Engineer: The target is a bacterial carrier domain-containing protein.

Target sequence: MMTDQAETKLQDIVRAALDLPRDADVTTARQTGLEAWDSLAHVSLMLAIESEFALSIDIADQIHLTSYPAIRHYLEEQGV

Starting antibody Fv, numbered sequentially along each chain: VH: EVQLQQSGAELVKPGASVKLSCTASGFTLAKDYVHWVKQRPEQGLEWIGRIYFGNGETKYDPKFQGKATITADTSSNSAYLQLSSLTSEDTAVYYCSRDNGITGLDYWGQGTLVTVSA VL: DIQMTQSPSSLSASLGGKVTITCKASQDIKDQLAWYQHKPGKGPRLLIHYGSDLQPGIPSRFSGSGSGRDYSFSISNLEPEDIATYYCLQDYTLSTFGGGTKLEIK

Co-folded model of the target and the binder:
């Protein structure tokens, strides 16, 4: 289970990459339901996650990390 | 080198308005927040509000609703704080600061003294 | 609207010593808490973000901890340059500074 700090950072990263306000609720965000989450934003999001959590995410995994719950679960598996 | 440069000290009369500026150099404010902070003499820091340069959205502490107006000009890489209907309670140093949504308020201006005197 | 209660309002300590400052939020702020140092004639300086993350270039003798509503900030091995006023800031909904703590070193 992610720490509160790590989840707070993840939510800030998602808001910044998707150009969303600081008070936006992103915990249920999905790429298919959010126009701001286009291909460019997705690349920016993956790069920001790698940078802020000091991870390397395989391209094969990045393709499937298309919702906040999916990203959160992936990071939990990485020991974040 | 990155910095926020604030406009010079102001001496103004009660009832007037003043507009303070904050200009970034060494970086671009395009997807950043600029916050404004007040410090009265011998008092602590008070958050006034912020503006997001990406869409111009502002948020204010309720105390400053109707007193403060925060604006941005992306072409000049600057944010502004306008204070209206000045009173002696507005005599303070005003700071601007940058936040990229992740870093916190990591860059600060040097402060601008506003003195409201009859 | 979130209130931040910072304690103590002032303190005095010896060189080489350790001090601890606390901030309590009126509600859970989800680790959206930062600590700032402010010296006269200068803009504030960010020390810690997300409750415990030390900013680049800040000495490791500065530390932060806590979660939920309760946060602590400590300085160990106090040096003369640490004379300042320290503030917490919540950034969960709007932003709110604590009342500040004036640190003196004897």
């Amino acid at each position: 289970m992610m720490t509160d700090q790590a989840e707070t950072k993840l939510q800030d990263i998602v808001r910044a990459a998707l150009d969303l306000p600081r008070d936006a609720d992103v915990t249920t965000a999905r790429q298919t339901g959010l126009e701001a989450w286009d291909s460019l934003a997705h690349v920016s999001l993956m790069l920001a996650i790698e940078s802020e959590f000091a991870l390397s995410i395989d391209i094969a995994d990045q393709i499937h990390l298309t919702s906040y719950p999916a990203i959160r679960h992936y990071l939990e598996e990485q020991g974040v | 080198e990155v910095q926020l440069q604030q406009s010079g000290a102001e001496l103004v009369k009660p009832g007037a308005s003043v507009k303070l500026s904050c200009t970034a150099s060494g970086f671009t404010l395009a997807k950043d927040y600029v916050h404004w902070v007040k410090q009265r003499p011998e008092q602590g820091l008070e958050w006034i509000g912020r503006i997001y340069f990406g869409n111009g959205e502002t948020k204010y502490d309720p105390k400053f609703q109707g007193k403060a107006t925060i604006t941005a000009d992306t072409s000049s890489n600057s944010a502004y704080l306008q204070l209206s209907s000045l009173t002696s309670e507005d005599t303070a140093v005003y700071y601007c600061s940058r936040d990229n949504g992740i870093t916190g308020l990591d860059y600060w201006g040097q402060g601008t003294l506003v003195t409201v005197s009859a | 609207d979130i209130q931040m209660t910072q304690s103590p309002s002032s303190l005095s300590a010896s060189l080489g010593g350790k001090v601890t400052i606390t901030c309590k939020a009126s509600q859970d702020i989800k680790d959206q808490l930062a600590w700032y140092q402010h010296k006269p004639g200068k803009g504030p300086r960010l020390l810690i973000h997300y409750g415990s993350d030390l900013q680049p270039g800040i000495p490791s003798r500065f530390s932060g901890s806590g979660s939920g509503r309760d946060y602590s900030f400590s300085i160990s091995n106090l040096e003369p340059e640490d004379i300042a006023t320290y503030y917490c800031l919540q950034d969960y909904t709007l932003s709110t500074f604590g009342g500040g703590t004036k640190l003196e070193i004897k």

Analyst: All structures and binding outcomes here are computed predictions, and none comes from an assay.

Engineer: The first variant has two replacements: G to H at heavy-chain position 101 and Q to Y at light-chain position 32. G101 only grazes target D12 and R22, while Q32 rests on target T8 and hydrogen-bonds to D12. Is it better, worse or the same?

Analyst: Better, by prediction, so it becomes the parent, the design that further replacements build on. H101 packs against target A16. Y32 keeps the glutamine's contacts and adds packing on target D12. Both rings probably fill spare room, though this variant cannot separate their contributions.

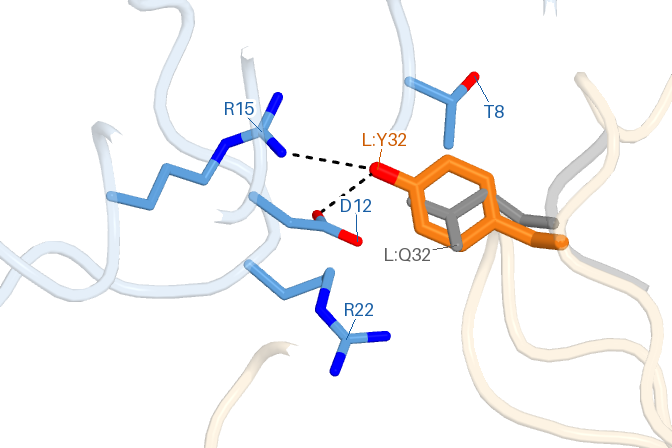
Light-chain Q to Y at position 32, with the old side chain gray, the new one orange, and target T8, D12, R15 and R22 blue. These views use one predicted model apiece and draw its polar contacts as dashes; the text counts only contacts that most of the models share.

Engineer: I'm thinking about I to L at heavy-chain position 102 with Y to D at light-chain position 50. I102 lies against target D12, I13 and A16. Y50 covers target Q5, T8, K9 and D12, hydrogen-bonding to D12 and, through its backbone, to Q5. Worth it?

Analyst: Probably not; binding is predicted to fall sharply, and no reliable binding arrangement emerges. Aspartate removes a broad ring and would put negative charge near target D12, a plausible cause, but leucine's different branching may also matter.

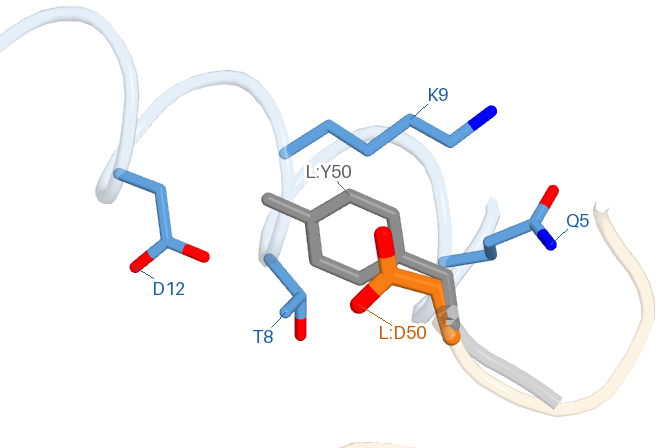
Light-chain Y to D at position 50, overlaid on the parent's pose, with target Q5, T8, K9 and D12.

Engineer: Heavy-chain Y33 packs against target P21 and R22 and hydrogen-bonds to the R22 backbone. Compared with the parent, does Y to D at position 33 improve binding?

Analyst: No, predicted binding declines steeply, and the antibody cannot be placed with confidence. Aspartate is probably too short to reach that backbone, and it offers little surface for packing.

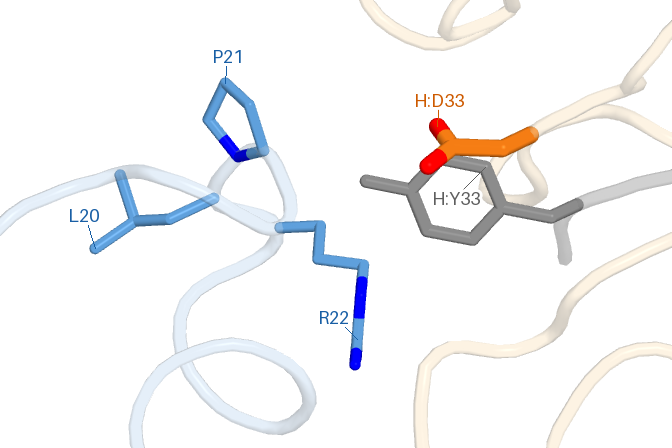
Heavy-chain Y to D at position 33, with target L20, P21 and R22.

Engineer: Light-chain D31 touches target Q5 and hydrogen-bonds to its backbone. Is D to Q at position 31 better, worse or the same?

Analyst: Better in the predictions, and this replacement is carried forward. Q31 gives up the hydrogen bond but lies against both D4 and Q5 of the target. A longer, neutral side chain probably suits the acidic D4 better than another negative charge does.

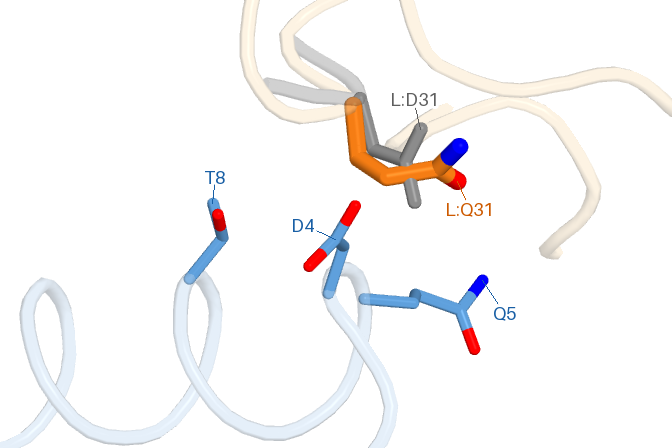
Light-chain D to Q at position 31, with target D4, Q5 and T8.

Engineer: Heavy-chain H101 sits against target A16. Is H to F at position 101 worth trying?

Analyst: Probably not; binding is expected to weaken, so histidine stays. F101 reaches target A16, L20, P21 and R22, and its backbone hydrogen-bonds to R22, but heavy-chain Y52 loses its packing on target L20. The larger, nonpolar ring may disturb its neighbours, so touching more of the target need not help.

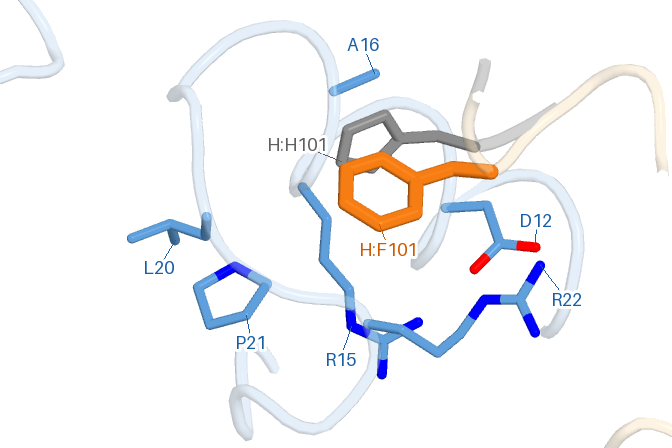
Heavy-chain H to F at position 101, with target A16, L20, P21 and R22.

Engineer: Heavy-chain G54 has no consistent contact with the target. Does G to R at position 54 improve on the parent?

Analyst: Yes, predicted binding improves, and this variant becomes the parent. R54 packs against target D19 and forms a salt bridge with it. Heavy-chain Y52 gains a hydrogen bond to the target's L20 backbone, and light-chain D53 no longer sits near the like charge of target E52. Arginine's reach and positive charge probably help secure the target loop.

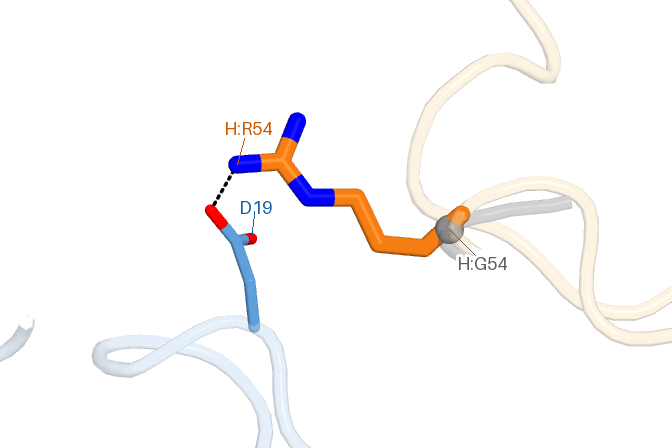
Heavy-chain G to R at position 54, with target D19.

Engineer: In this parent, heavy-chain H101 contacts target R15 and A16 and hydrogen-bonds to the L20 backbone. Is H back to G at position 101 better, worse or the same?

Analyst: Worse, by prediction. Glycine only brushes target D12 and R22, and light-chain D53 is again close to target E52. This isolates the histidine's value, which probably comes from a compact ring that can both pack and hydrogen-bond.

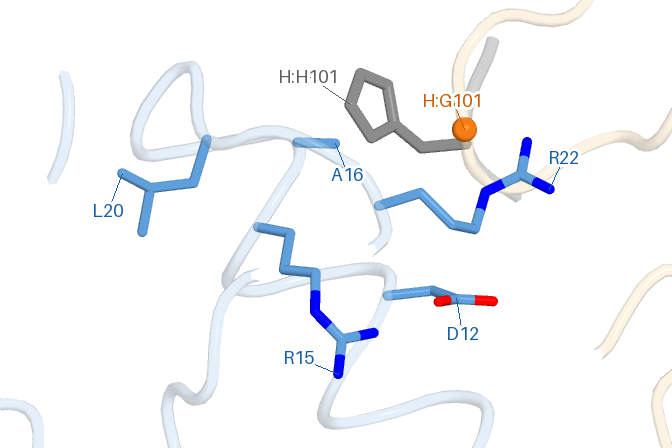
Heavy-chain H to G at position 101, with target D12, R15, A16, L20 and R22.

Engineer: I'm considering Y to K at heavy-chain position 33, where the tyrosine hydrogen-bonds to the target's R22 backbone. Worth it?

Analyst: Probably not; a large loss of binding is predicted. The antibody adopts a different pose, with K33 forming a salt bridge to target E77, outside the parent's site. Since both charges fare badly here, the tyrosine's ring and hydrogen bond probably help hold the original arrangement.

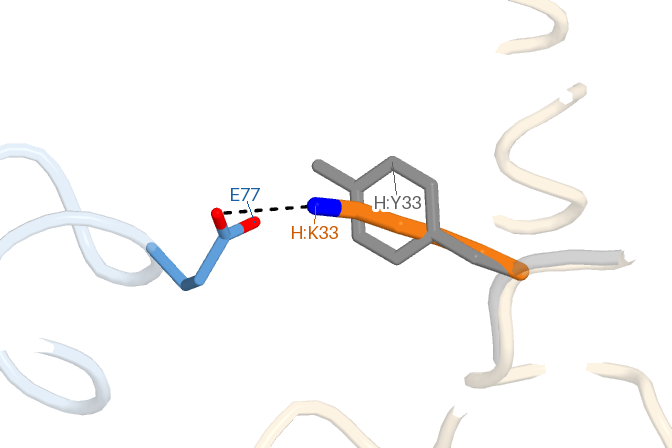
Heavy-chain Y to K at position 33, with the parent overlaid on the variant's pose and target E77 drawn.

Engineer: Suppose Y to K at heavy-chain position 33 comes with Y to L at light-chain position 32. Y32 rests on target T8 and D12 and hydrogen-bonds to D12. Does that pair improve on the parent?

Analyst: No, modelled binding declines greatly. The pose again differs, with K33 paired to target E77 and L32 against target H73. The lysine alone already causes a large predicted loss, so this says little about leucine.

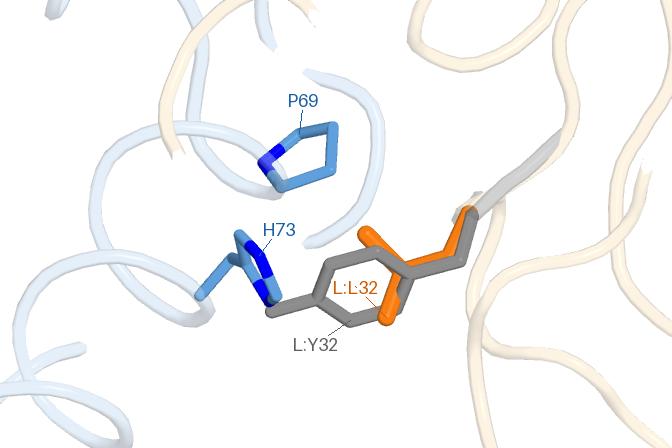
Light-chain Y to L at position 32, with the parent overlaid on the variant's pose and target P69 and H73 drawn.

Engineer: Heavy-chain D99 forms a salt bridge with target R22. Is D to N at position 99 better, worse or the same?

Analyst: About the same in the predictions, so the parent stays. N99 hardly reaches R22. Heavy-chain K31 also loses its packing on target D19, and heavy-chain Y52 its hydrogen bond to the target's L20 backbone. The contacts don't explain why this costs so little, although light-chain D91 offers R22 another acidic partner.

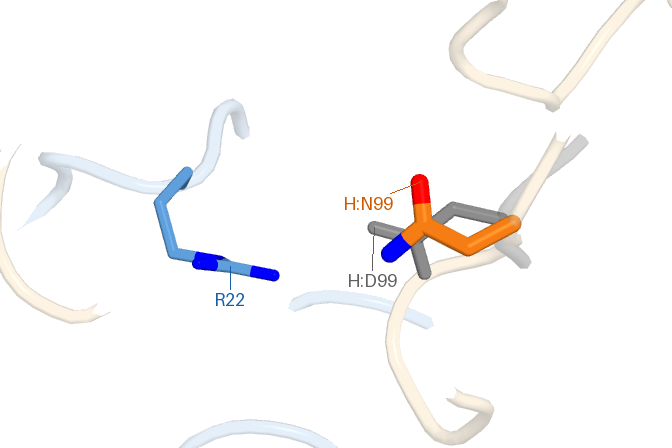
Heavy-chain D to N at position 99, with target R22.

Engineer: What about D to G at light-chain position 53? D53 hydrogen-bonds to target Q5 and makes a salt bridge with target K9. Worth it?

Analyst: Probably not; predicted binding drops sharply, with no dependable pose. Glycine can make neither side-chain interaction and may loosen the antibody loop, which suggests that D53 is an anchor on the target helix.

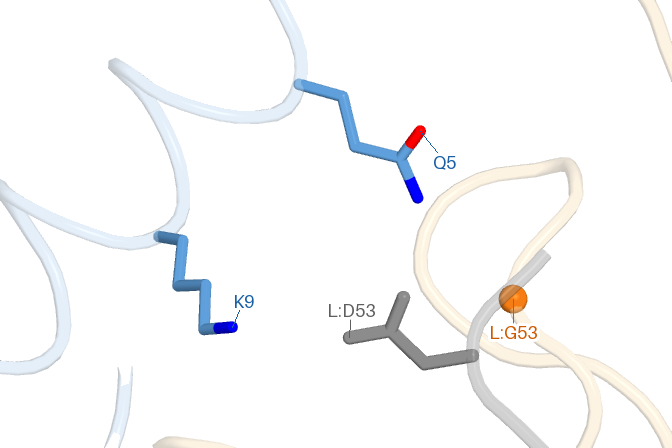
Light-chain D to G at position 53, with target Q5 and K9.

Engineer: Light-chain D91 holds target R22 through a salt bridge and a hydrogen bond from its own backbone. Does D to N at position 91 improve binding?

Analyst: No, computed binding is on a par, and the parent is kept. N91 loses the salt bridge but retains the backbone hydrogen bond. Together with the heavy-chain N99 variant, this suggests that one acidic partner may be enough for target R22.

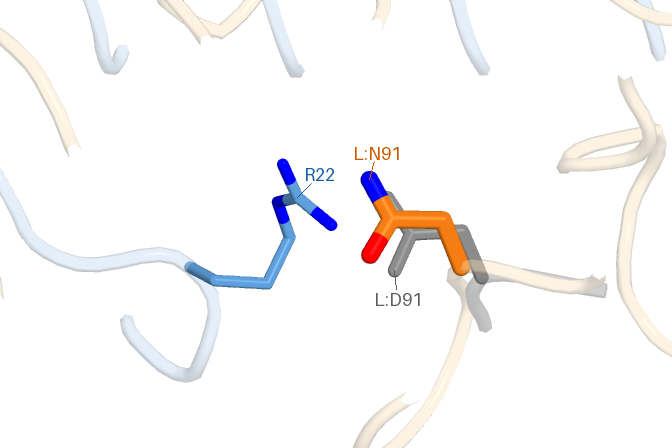
Light-chain D to N at position 91, with target R22.

Engineer: Take two heavy-chain reversions together, R to G at position 54 and H to G at position 101. R54 pairs with target D19, while H101 contacts target R15, A16 and the L20 backbone. Better, worse or the same?

Analyst: Far worse, by prediction. G54 makes no lasting contact, G101 only skims target D12 and R22, and heavy-chain Y52 loses its hydrogen bond to target L20. The drop exceeds that from reverting position 101 alone, which supports a separate contribution from the arginine.

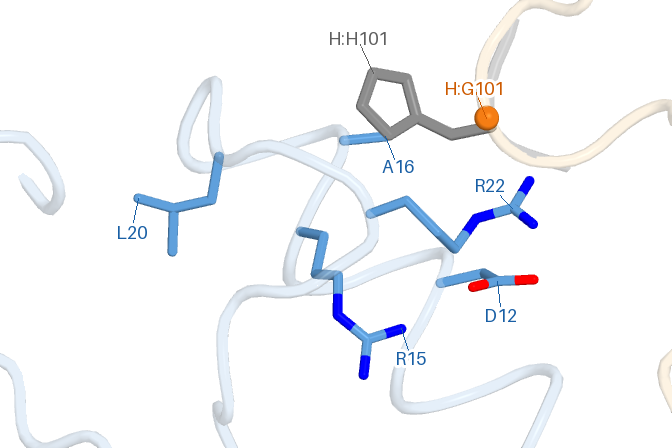
Heavy-chain H to G at position 101, with target D12, R15, A16, L20 and R22.

Engineer: I'm thinking about H to K at heavy-chain position 101 with S to L at light-chain position 52. H101 has those same contacts, and S52 hydrogen-bonds to target Q5. Worth it?

Analyst: Probably not; binding is expected to fall a long way, and no trustworthy pose is found. Lysine could be repelled by target R15 and R22, while leucine has no hydroxyl to offer Q5. Either or both could be responsible.

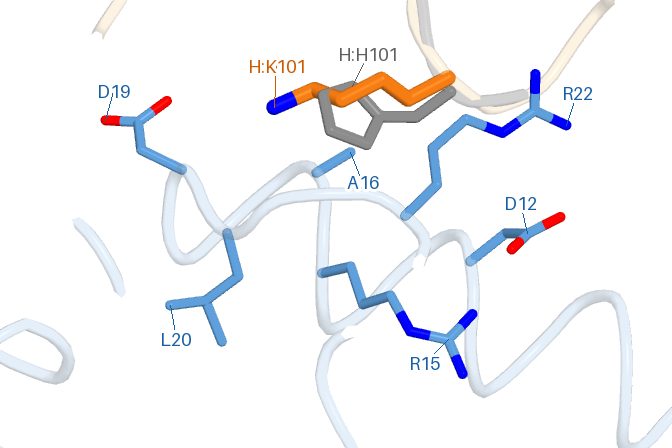
Heavy-chain H to K at position 101, with target D12, R15, A16, D19, L20 and R22.

Engineer: Consider H to W at heavy-chain position 101 with Y to N at light-chain position 32. H101 meets target R15, A16 and L20, and Y32 meets target T8 and D12. Does this improve on the parent?

Analyst: No, predicted binding declines heavily. W101 spreads over target R15, A16, L20, P21 and R22, but heavy-chain Y52 loses its packing on L20 and its hydrogen bonds to the target's D19 and L20 backbone. N32 scarcely reaches target T8 and makes no bond to D12. Tryptophan may crowd the loop, as phenylalanine seems to, though losing the tyrosine could matter as much.

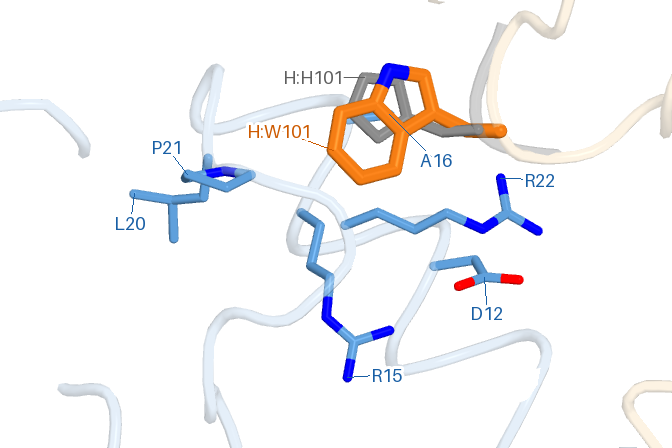
Heavy-chain H to W at position 101, with target R15, A16, L20, P21 and R22.

Engineer: Which design is best overall?

Analyst: The current parent, which is predicted to bind far better than the start, with a confidently modelled interface. It carries heavy-chain G to R at position 54 and G to H at position 101, plus light-chain D to Q at position 31 and Q to Y at position 32.

Final sequence: VH: EVQLQQSGAELVKPGASVKLSCTASGFTLAKDYVHWVKQRPEQGLEWIGRIYFRNGETKYDPKFQGKATITADTSSNSAYLQLSSLTSEDTAVYYCSRDNHITGLDYWGQGTLVTVSA VL: DIQMTQSPSSLSASLGGKVTITCKASQDIKQYLAWYQHKPGKGPRLLIHYGSDLQPGIPSRFSGSGSGRDYSFSISNLEPEDIATYYCLQDYTLSTFGGGTKLEIK

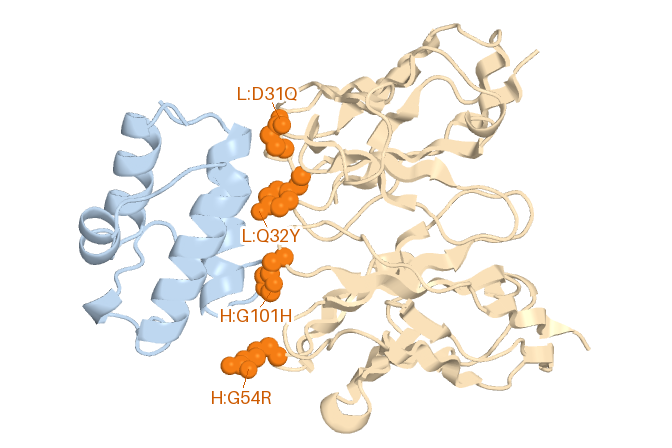
The whole final complex, with the target pale blue, the antibody pale orange, and side chains that differ from the start as orange spheres.

Engineer: What does this target want from a binder?

Analyst: Along the target helix from D4 to D12, the predictions favor neutral glutamine at light-chain position 31 and aspartate at 53, facing target K9. They also favor keeping light-chain Y32 and Y50, which pack and hydrogen-bond, though neither is changed alone. Around the target stretch from R15 to R22, they favor tyrosine at heavy-chain position 33, arginine at 54 to pair with target D19, and a compact, polar histidine at 101.

Either heavy-chain D99 or light-chain D91 can become asparagine at little predicted cost, but changing both is untested. The predictions argue against aspartate or lysine at heavy-chain position 33, glycine at light-chain position 53, and either glycine or a bulkier ring at heavy-chain position 101.